The target is thiol reductase thioredoxin.

Target sequence: MQELTEQQALELASQSGEAAAIYIYTPLCGTCRMGRRMLETALPLLPDHMTYALNINFAPRFVQAYEITSVPCLIVFEAWRVKSPRMLYRMESVQRILEHIRSVIV

Starting minibinder sequence: NDFEEFEFPENDEKSRMLAEAVNYNLRVVVETGDLSLLRGLRIYINGKAESGEVEKAEKARRYLAEVEKKLRAQ

Backbone model:
């Protein structure tokens, strides 16, 4: 799962053409480690090159722009960026994660 | 804008990462003049308090309050 800089995350969130998912986290966070593990279990069942990671510690503009309220957070963007992105904060299962990301795959 | 870098006397990884996050985000706020950009840092600090690092979280919060006061007075 590729790590993004804040500028890369902002560009990805604003560009159209492809659906995207960004896992927003902070290091040394137990719930973030568990959520990342579940997300990585889901990755083989998803298209390549659509799911990324962003360290909240160095992403103040992204957090403000998308009004992120806590970590971990899985934010998904539909391909044409017409609908608002959607956030998942409670990563309860691999199935829930798959449903969230698949909701933006057409 | 003149502010002292935040630091802890401890040199462990958790202390260094919290101080780095504080200093990075305050630099962004000072450069832009936009205090709303502290949202992410507050999320991080609040997580530290909830994970049992209450003293470090409170030190970081007090420092943020002092810097915010200086910036609002300008």
């Amino acid at each position: 799962m590729q790590e993004l800089t804040e500028q890369q995350a902002l560009e990805l969130a604003s560009q159209s053409g492809e659906a995207a998912a960004i896992y927003i986290y902070t290091p040394l966070c137990g719930t973030c480690r568990m959520g990342r593990r579940m997300l990585e279990t889901a990755l083989p069942l998803l298209p390549d090159h659509m799911t990324y990671a962003l360290n909240i510690n160095f992403a103040p503009r992204f957090v403000q722009a998308y009004e992120i309220t806590s970590v971990p957070c899985l934010i998904v963007f539909e391909a044409w960026r017409v609908k608002s992105p959607r956030m998942l904060y409670r990563m309860e299962s691999v199935q829930r994660i798959l449903e969230h990301i698949r909701s933006v795959i057409v | 804008n003149d502010f002292e870098e935040f630091e802890f006397p401890e040199n462990d990884e958790k202390s260094r990462m919290l101080a780095e996050a504080v200093n990075y985000n305050l630099r962004v706020v000072v450069e832009t003049g936009d205090l709303s950009l502290l949202r992410g840092l507050r999320i991080y600090i609040n997580g530290k308090a909830e994970s049992g690092e209450v003293e470090k979280a409170e030190k970081a919060r007090r420092y943020l309050a002092e810097v915010e006061k200086k910036l609002r007075a300008q």

Every structure and every effect reported here comes from computational prediction rather than measurement.

The first design carries R39F, in the binder's second helix, and is expected to weaken the complex. Binder Arg39 lies against target Val63 and Glu67 and forms hydrogen bonds to Gln64 and the backbone of Ile68. The variant cannot be placed reliably on the target, but a phenyl ring cannot supply those bonds, which plausibly explains the loss. The starting sequence remains the current lead.

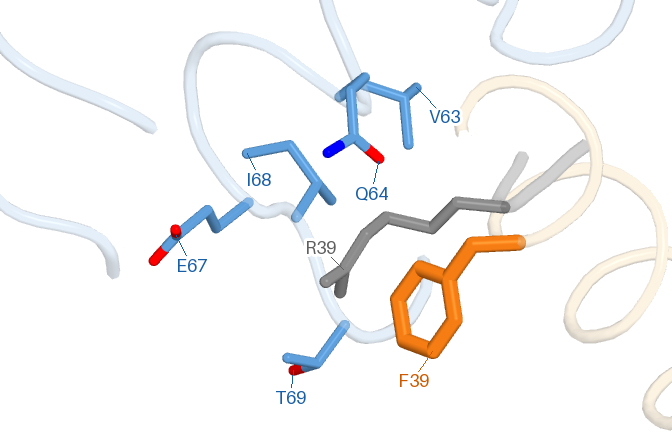
R39F is overlaid on the earlier pose near target Val63, Gln64, Glu67 and Ile68, with the old side chain gray, the new one orange and target residues blue. Dashes in these pictures mark polar contacts in a single prediction; the text counts only contacts that most of the models share.

N25S, in the first helix, is predicted to fall far below the current lead. Binder Asn25 hydrogen-bonds to the backbone of target Asn57. Serine is also polar but may be too short to reach, although the variant's binding geometry is too uncertain to confirm this.

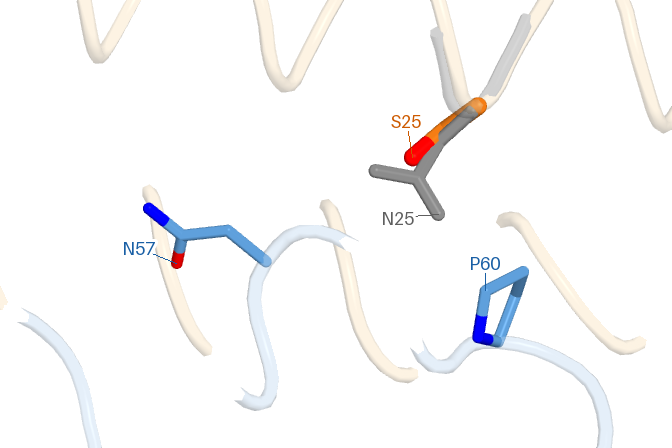
N25S is overlaid on the earlier pose beside target Asn57 and Pro60.

Against the target, the L37P variant performs far worse than the current lead in the prediction. Binder Leu37 extends from the second helix onto a helical patch of target Pro60, Arg61 and Gln64. No dependable arrangement emerges with proline, which probably covers less of this patch and, lacking a backbone amide hydrogen, may disturb the helix.

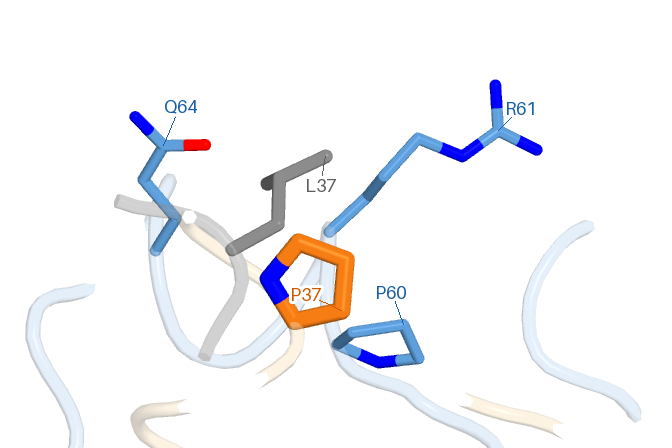
L37P is shown with target Pro60, Arg61 and Gln64.

K48A, in the second helix, is classed as strongly enhancing predicted affinity. Binder Lys48 only grazes target Leu28, and Ala48 has no persistent contact. Meanwhile, Leu28 gains a contact with binder Tyr44 and loses one with binder Glu13. The benefit may be indirect, with a small, helix-favoring residue letting the target loop settle where a long, charged one hinders it. This design becomes the current lead.

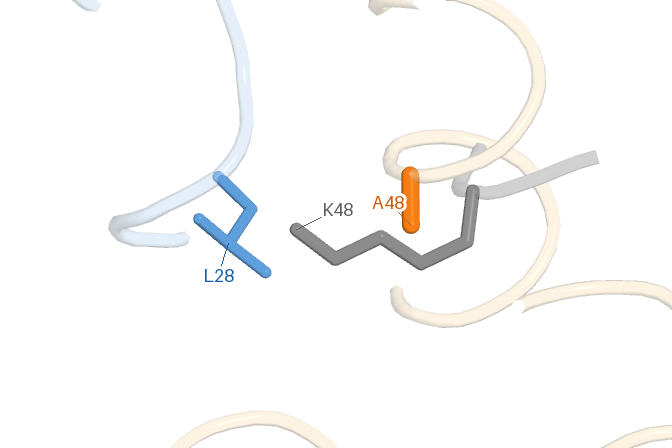
K48A is shown beside target Leu28.

E20F, in the first helix, is expected to weaken the complex greatly. Both side chains rest on target Phe58, but in the variant binder Tyr24 loses its contact with target Pro60. The added ring may unsettle the tyrosine one helical turn away, outweighing any benefit of aromatic pairing.

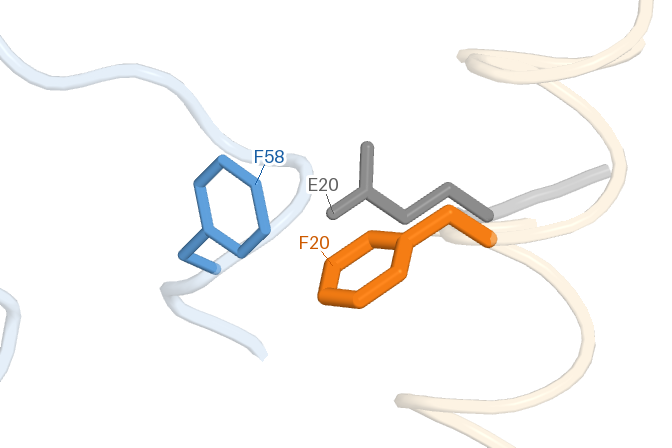
E20F is shown beside target Phe58.

The design with K14Y, in the first helix, roughly matches the current lead in predicted binding. Lysine and tyrosine both lean on target Leu28, so the ring seems to offer little beyond what the lysine's aliphatic stem provides. The edit is not retained.

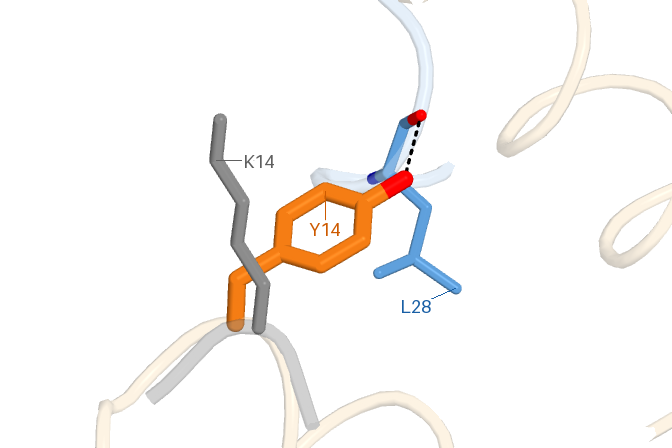
K14Y is shown beside target Leu28.

The I43M variant is modelled to bind less well than the current lead. From the second helix, binder Ile43 meets target Ile56, Thr69, Ser70 and Val71. Methionine keeps all but Val71, while binder Arg39 loses its contact with target Glu67. A compact, branched side chain appears to fit these loops better than a flexible one of similar hydrophobicity.

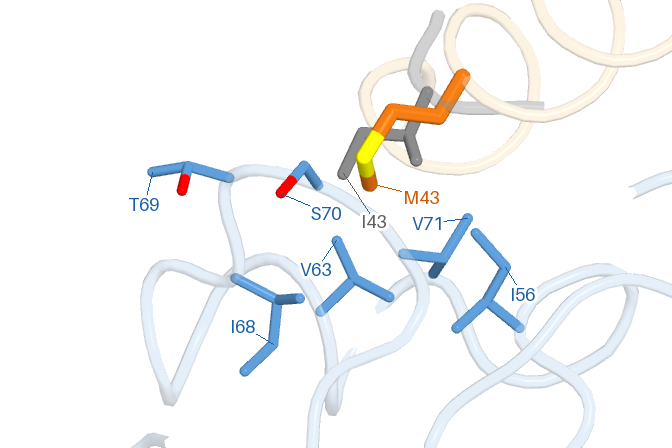
I43M is shown among target residues including Ile56, Thr69, Ser70 and Val71.

The paired edits S36R/G47A, both in the second helix, enhance predicted affinity. Binder residue 36 contacts target Gln64 as either serine or arginine. Binder Gly47 skims target Leu28, whereas Ala47 also brushes Thr26, Cys29 and Val71. The methyl group may fill a small gap and steady the helix, but neither edit is tested alone, so the credit cannot be assigned. Both join K48A in the current lead.

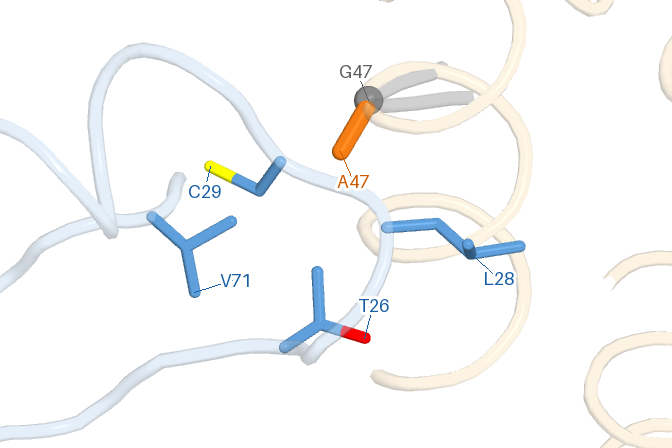
G47A is shown with target Thr26, Leu28, Cys29 and Val71.

A21Y, in the first helix, is expected to give a much weaker complex. Binder Ala21 sits against target Asn57, and tyrosine extends to Pro27 and Phe58 as well. The wider contact probably reflects crowding in a space suited to a methyl group.

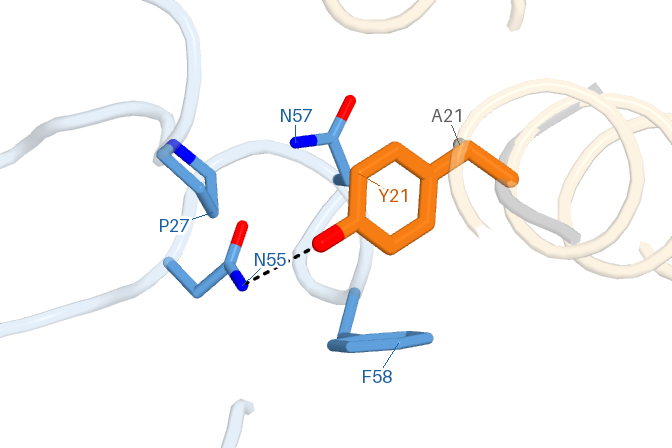
A21Y is shown with target Pro27, Asn55, Asn57 and Phe58.

A21H, at the same position, is predicted to trail the current lead by a wide margin. Histidine keeps the contact with target Asn57, adds a hydrogen bond to it and reaches Phe58. Together with the tyrosine result, this suggests that bulk costs more here than a polar bond can repay.

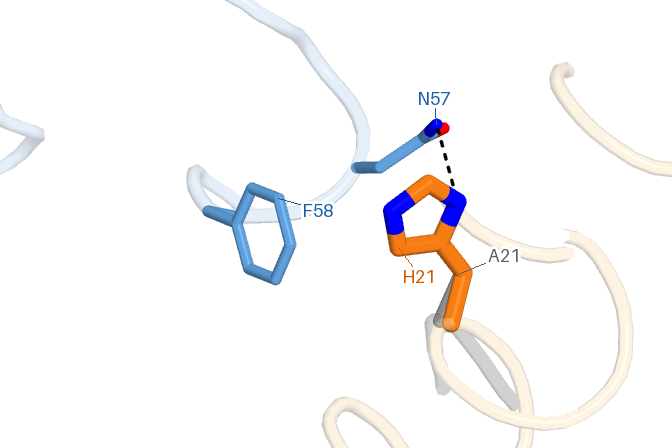
A21H is shown with target Asn57 and Phe58.

The G40I variant, altered in the second helix, is computed to bind far worse than the current lead. Binder Gly40 only just reaches target Ile56 and Val63, whereas isoleucine presses on Pro60 and Val63. Binder Arg36, Leu37 and Arg39 lose their packing against target Gln64, Arg61 and Val63, respectively, as though the new side chain wedges the surfaces apart. A new backbone hydrogen bond between binder Ala48 and target Leu28 does not compensate.

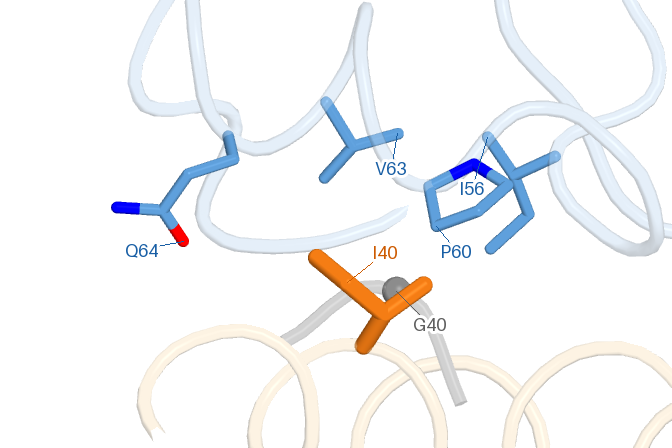
G40I is shown with target Ile56, Pro60, Val63 and Gln64.

V28F, in the first helix, is classed as reducing predicted affinity. Binder Val28 rests on target Pro60, and phenylalanine adds a contact with Arg61. The contacts alone do not explain the decline, though the ring may be too large for this site.

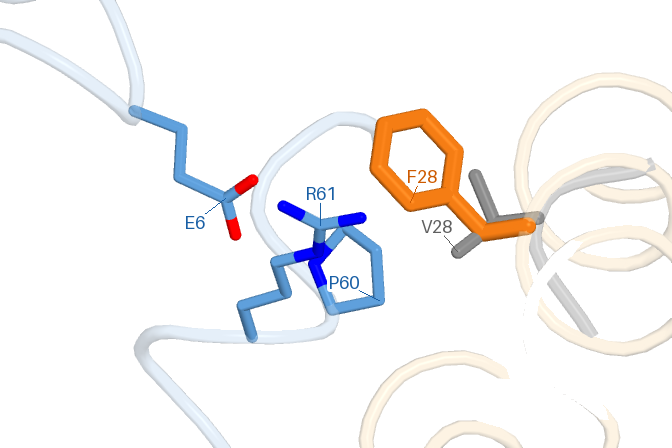
V28F is shown with target Glu6, Pro60 and Arg61.

Y24S/L37Y, which alters both contacting helices, is expected to weaken the complex substantially. Binder Tyr24 spans target Phe58 and Pro60, while serine keeps only Phe58. Binder Tyr37 retains the leucine's partners, target Pro60, Arg61 and Gln64, and binder Val28 gains a contact with Arg61. Lost coverage at position 24, extra bulk at 37, or both could be responsible.

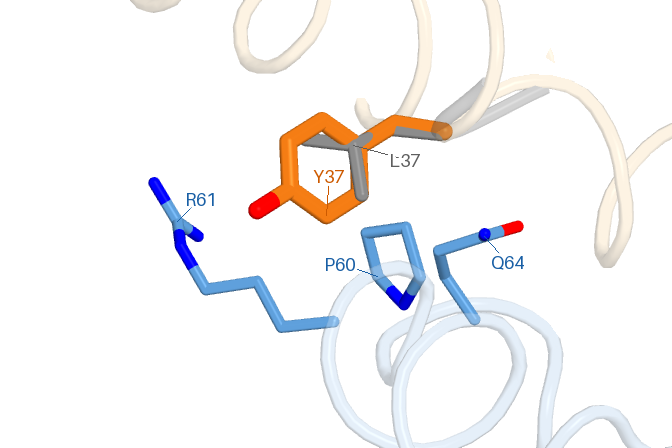
L37Y is shown with target Pro60, Arg61 and Gln64.

The first-helix pair K14W/A21H stands far below the current lead in predicted binding. Binder Trp14 contacts target Leu28 as lysine does, and binder Glu13 regains its contact there. Binder His21, like alanine, lies against target Asn57, this time without a hydrogen bond. Since A21H alone causes a large loss, it is the likelier cause, and the effect of tryptophan remains unresolved.

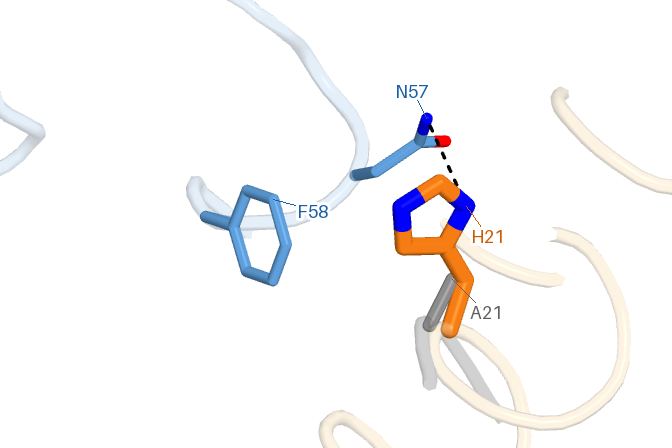
A21H, from the K14W/A21H design, is shown with target Asn57 and Phe58.

Against the target, the M17V variant is predicted to perform about on par with the current lead. In the first helix, binder Met17 touches target Pro27, while valine touches both Pro27 and Leu28. A backbone hydrogen bond also forms between binder Ala48 and target Leu28. Either hydrophobic residue seems adequate for this loop, and methionine is kept.

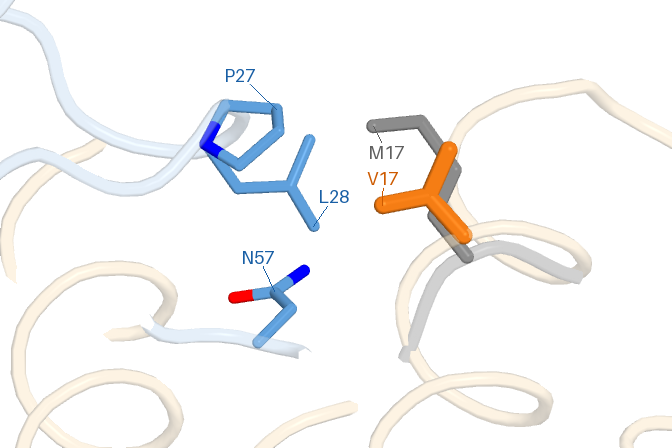
M17V is shown with target Pro27, Leu28 and Asn57.

Y24V, in the first helix, lowers predicted affinity. Like serine before it, valine keeps the contact with target Phe58 but not Pro60. This isolated edit suggests that hydrophobicity alone is insufficient and that the position benefits from the reach of the tyrosine ring.

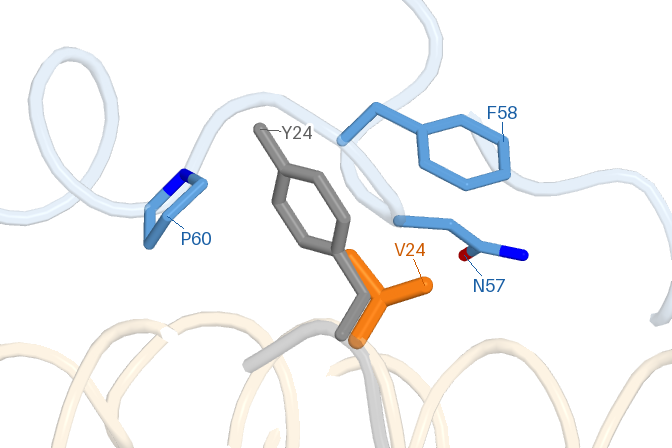
Y24V is shown with target Asn57, Phe58 and Pro60.

Y44I, in the second helix, is expected to strengthen the complex. Binder Tyr44 contacts target Thr26, Leu28 and Asn57. Isoleucine keeps Asn57 and exchanges the others for Ile56, while binder Leu18 comes to rest on target Leu28. The smaller aliphatic side chain may allow closer hydrophobic packing at both sites. This design becomes the current lead.

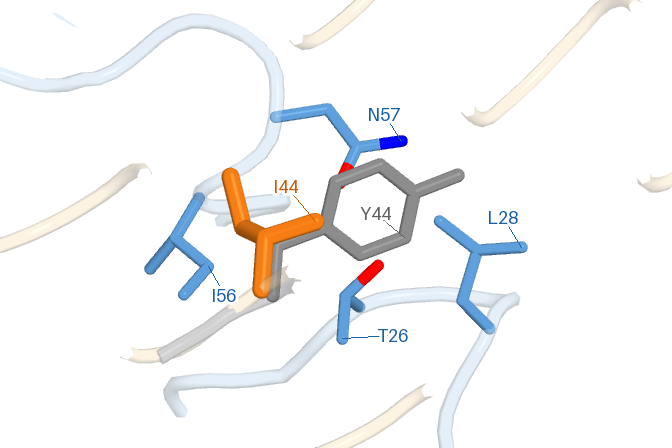
Y44I is shown with target Thr26, Leu28, Ile56 and Asn57.

The best design overall combines S36R/Y44I/G47A/K48A. It is predicted to bind far better than the starting sequence, and its interface is modelled with confidence.

Final sequence: NDFEEFEFPENDEKSRMLAEAVNYNLRVVVETGDLRLLRGLRIIINAAAESGEVEKAEKARRYLAEVEKKLRAQ

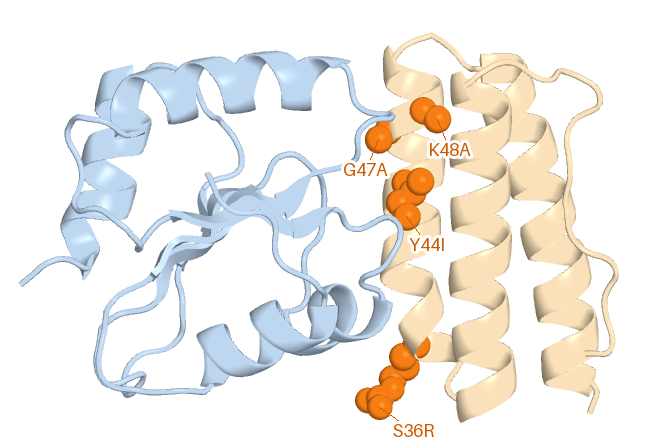
The final complex is shown with the target pale blue, the binder pale orange and the side chains that differ from the start as orange spheres.

For this target, the predictions favor two helices that combine closely fitted nonpolar packing with hydrogen bonds to the target backbone. Binder Asn25 bonds to the backbone of target Asn57, and binder Arg39 to that of target Ile68 as well as to Gln64. In the final model, binder Ser51 also bonds to the backbone of target Leu28 and Gly30, although no edit tests its importance. Around target Pro60, the preferred binder residues are a long aromatic Tyr24 and the moderately sized aliphatic Val28 and Leu37. Around target Ile56, they are branched isoleucines at positions 43 and 44.

Elsewhere on the binder, the predictions favor small residues: alanine at 21 and 48, glycine at 40, and alanine at 47, the last supported only together with Arg36. Positions 14 and 17 tolerate tyrosine and valine, respectively, without clear gain. The changes to avoid are added bulk at 21, 28 or 40, phenylalanine at 20 or 39, shorter side chains at 24 or 25, proline at 37 and methionine at 43. Several of these touch more of the target yet lower predicted affinity, so fit appears to matter more than added contact.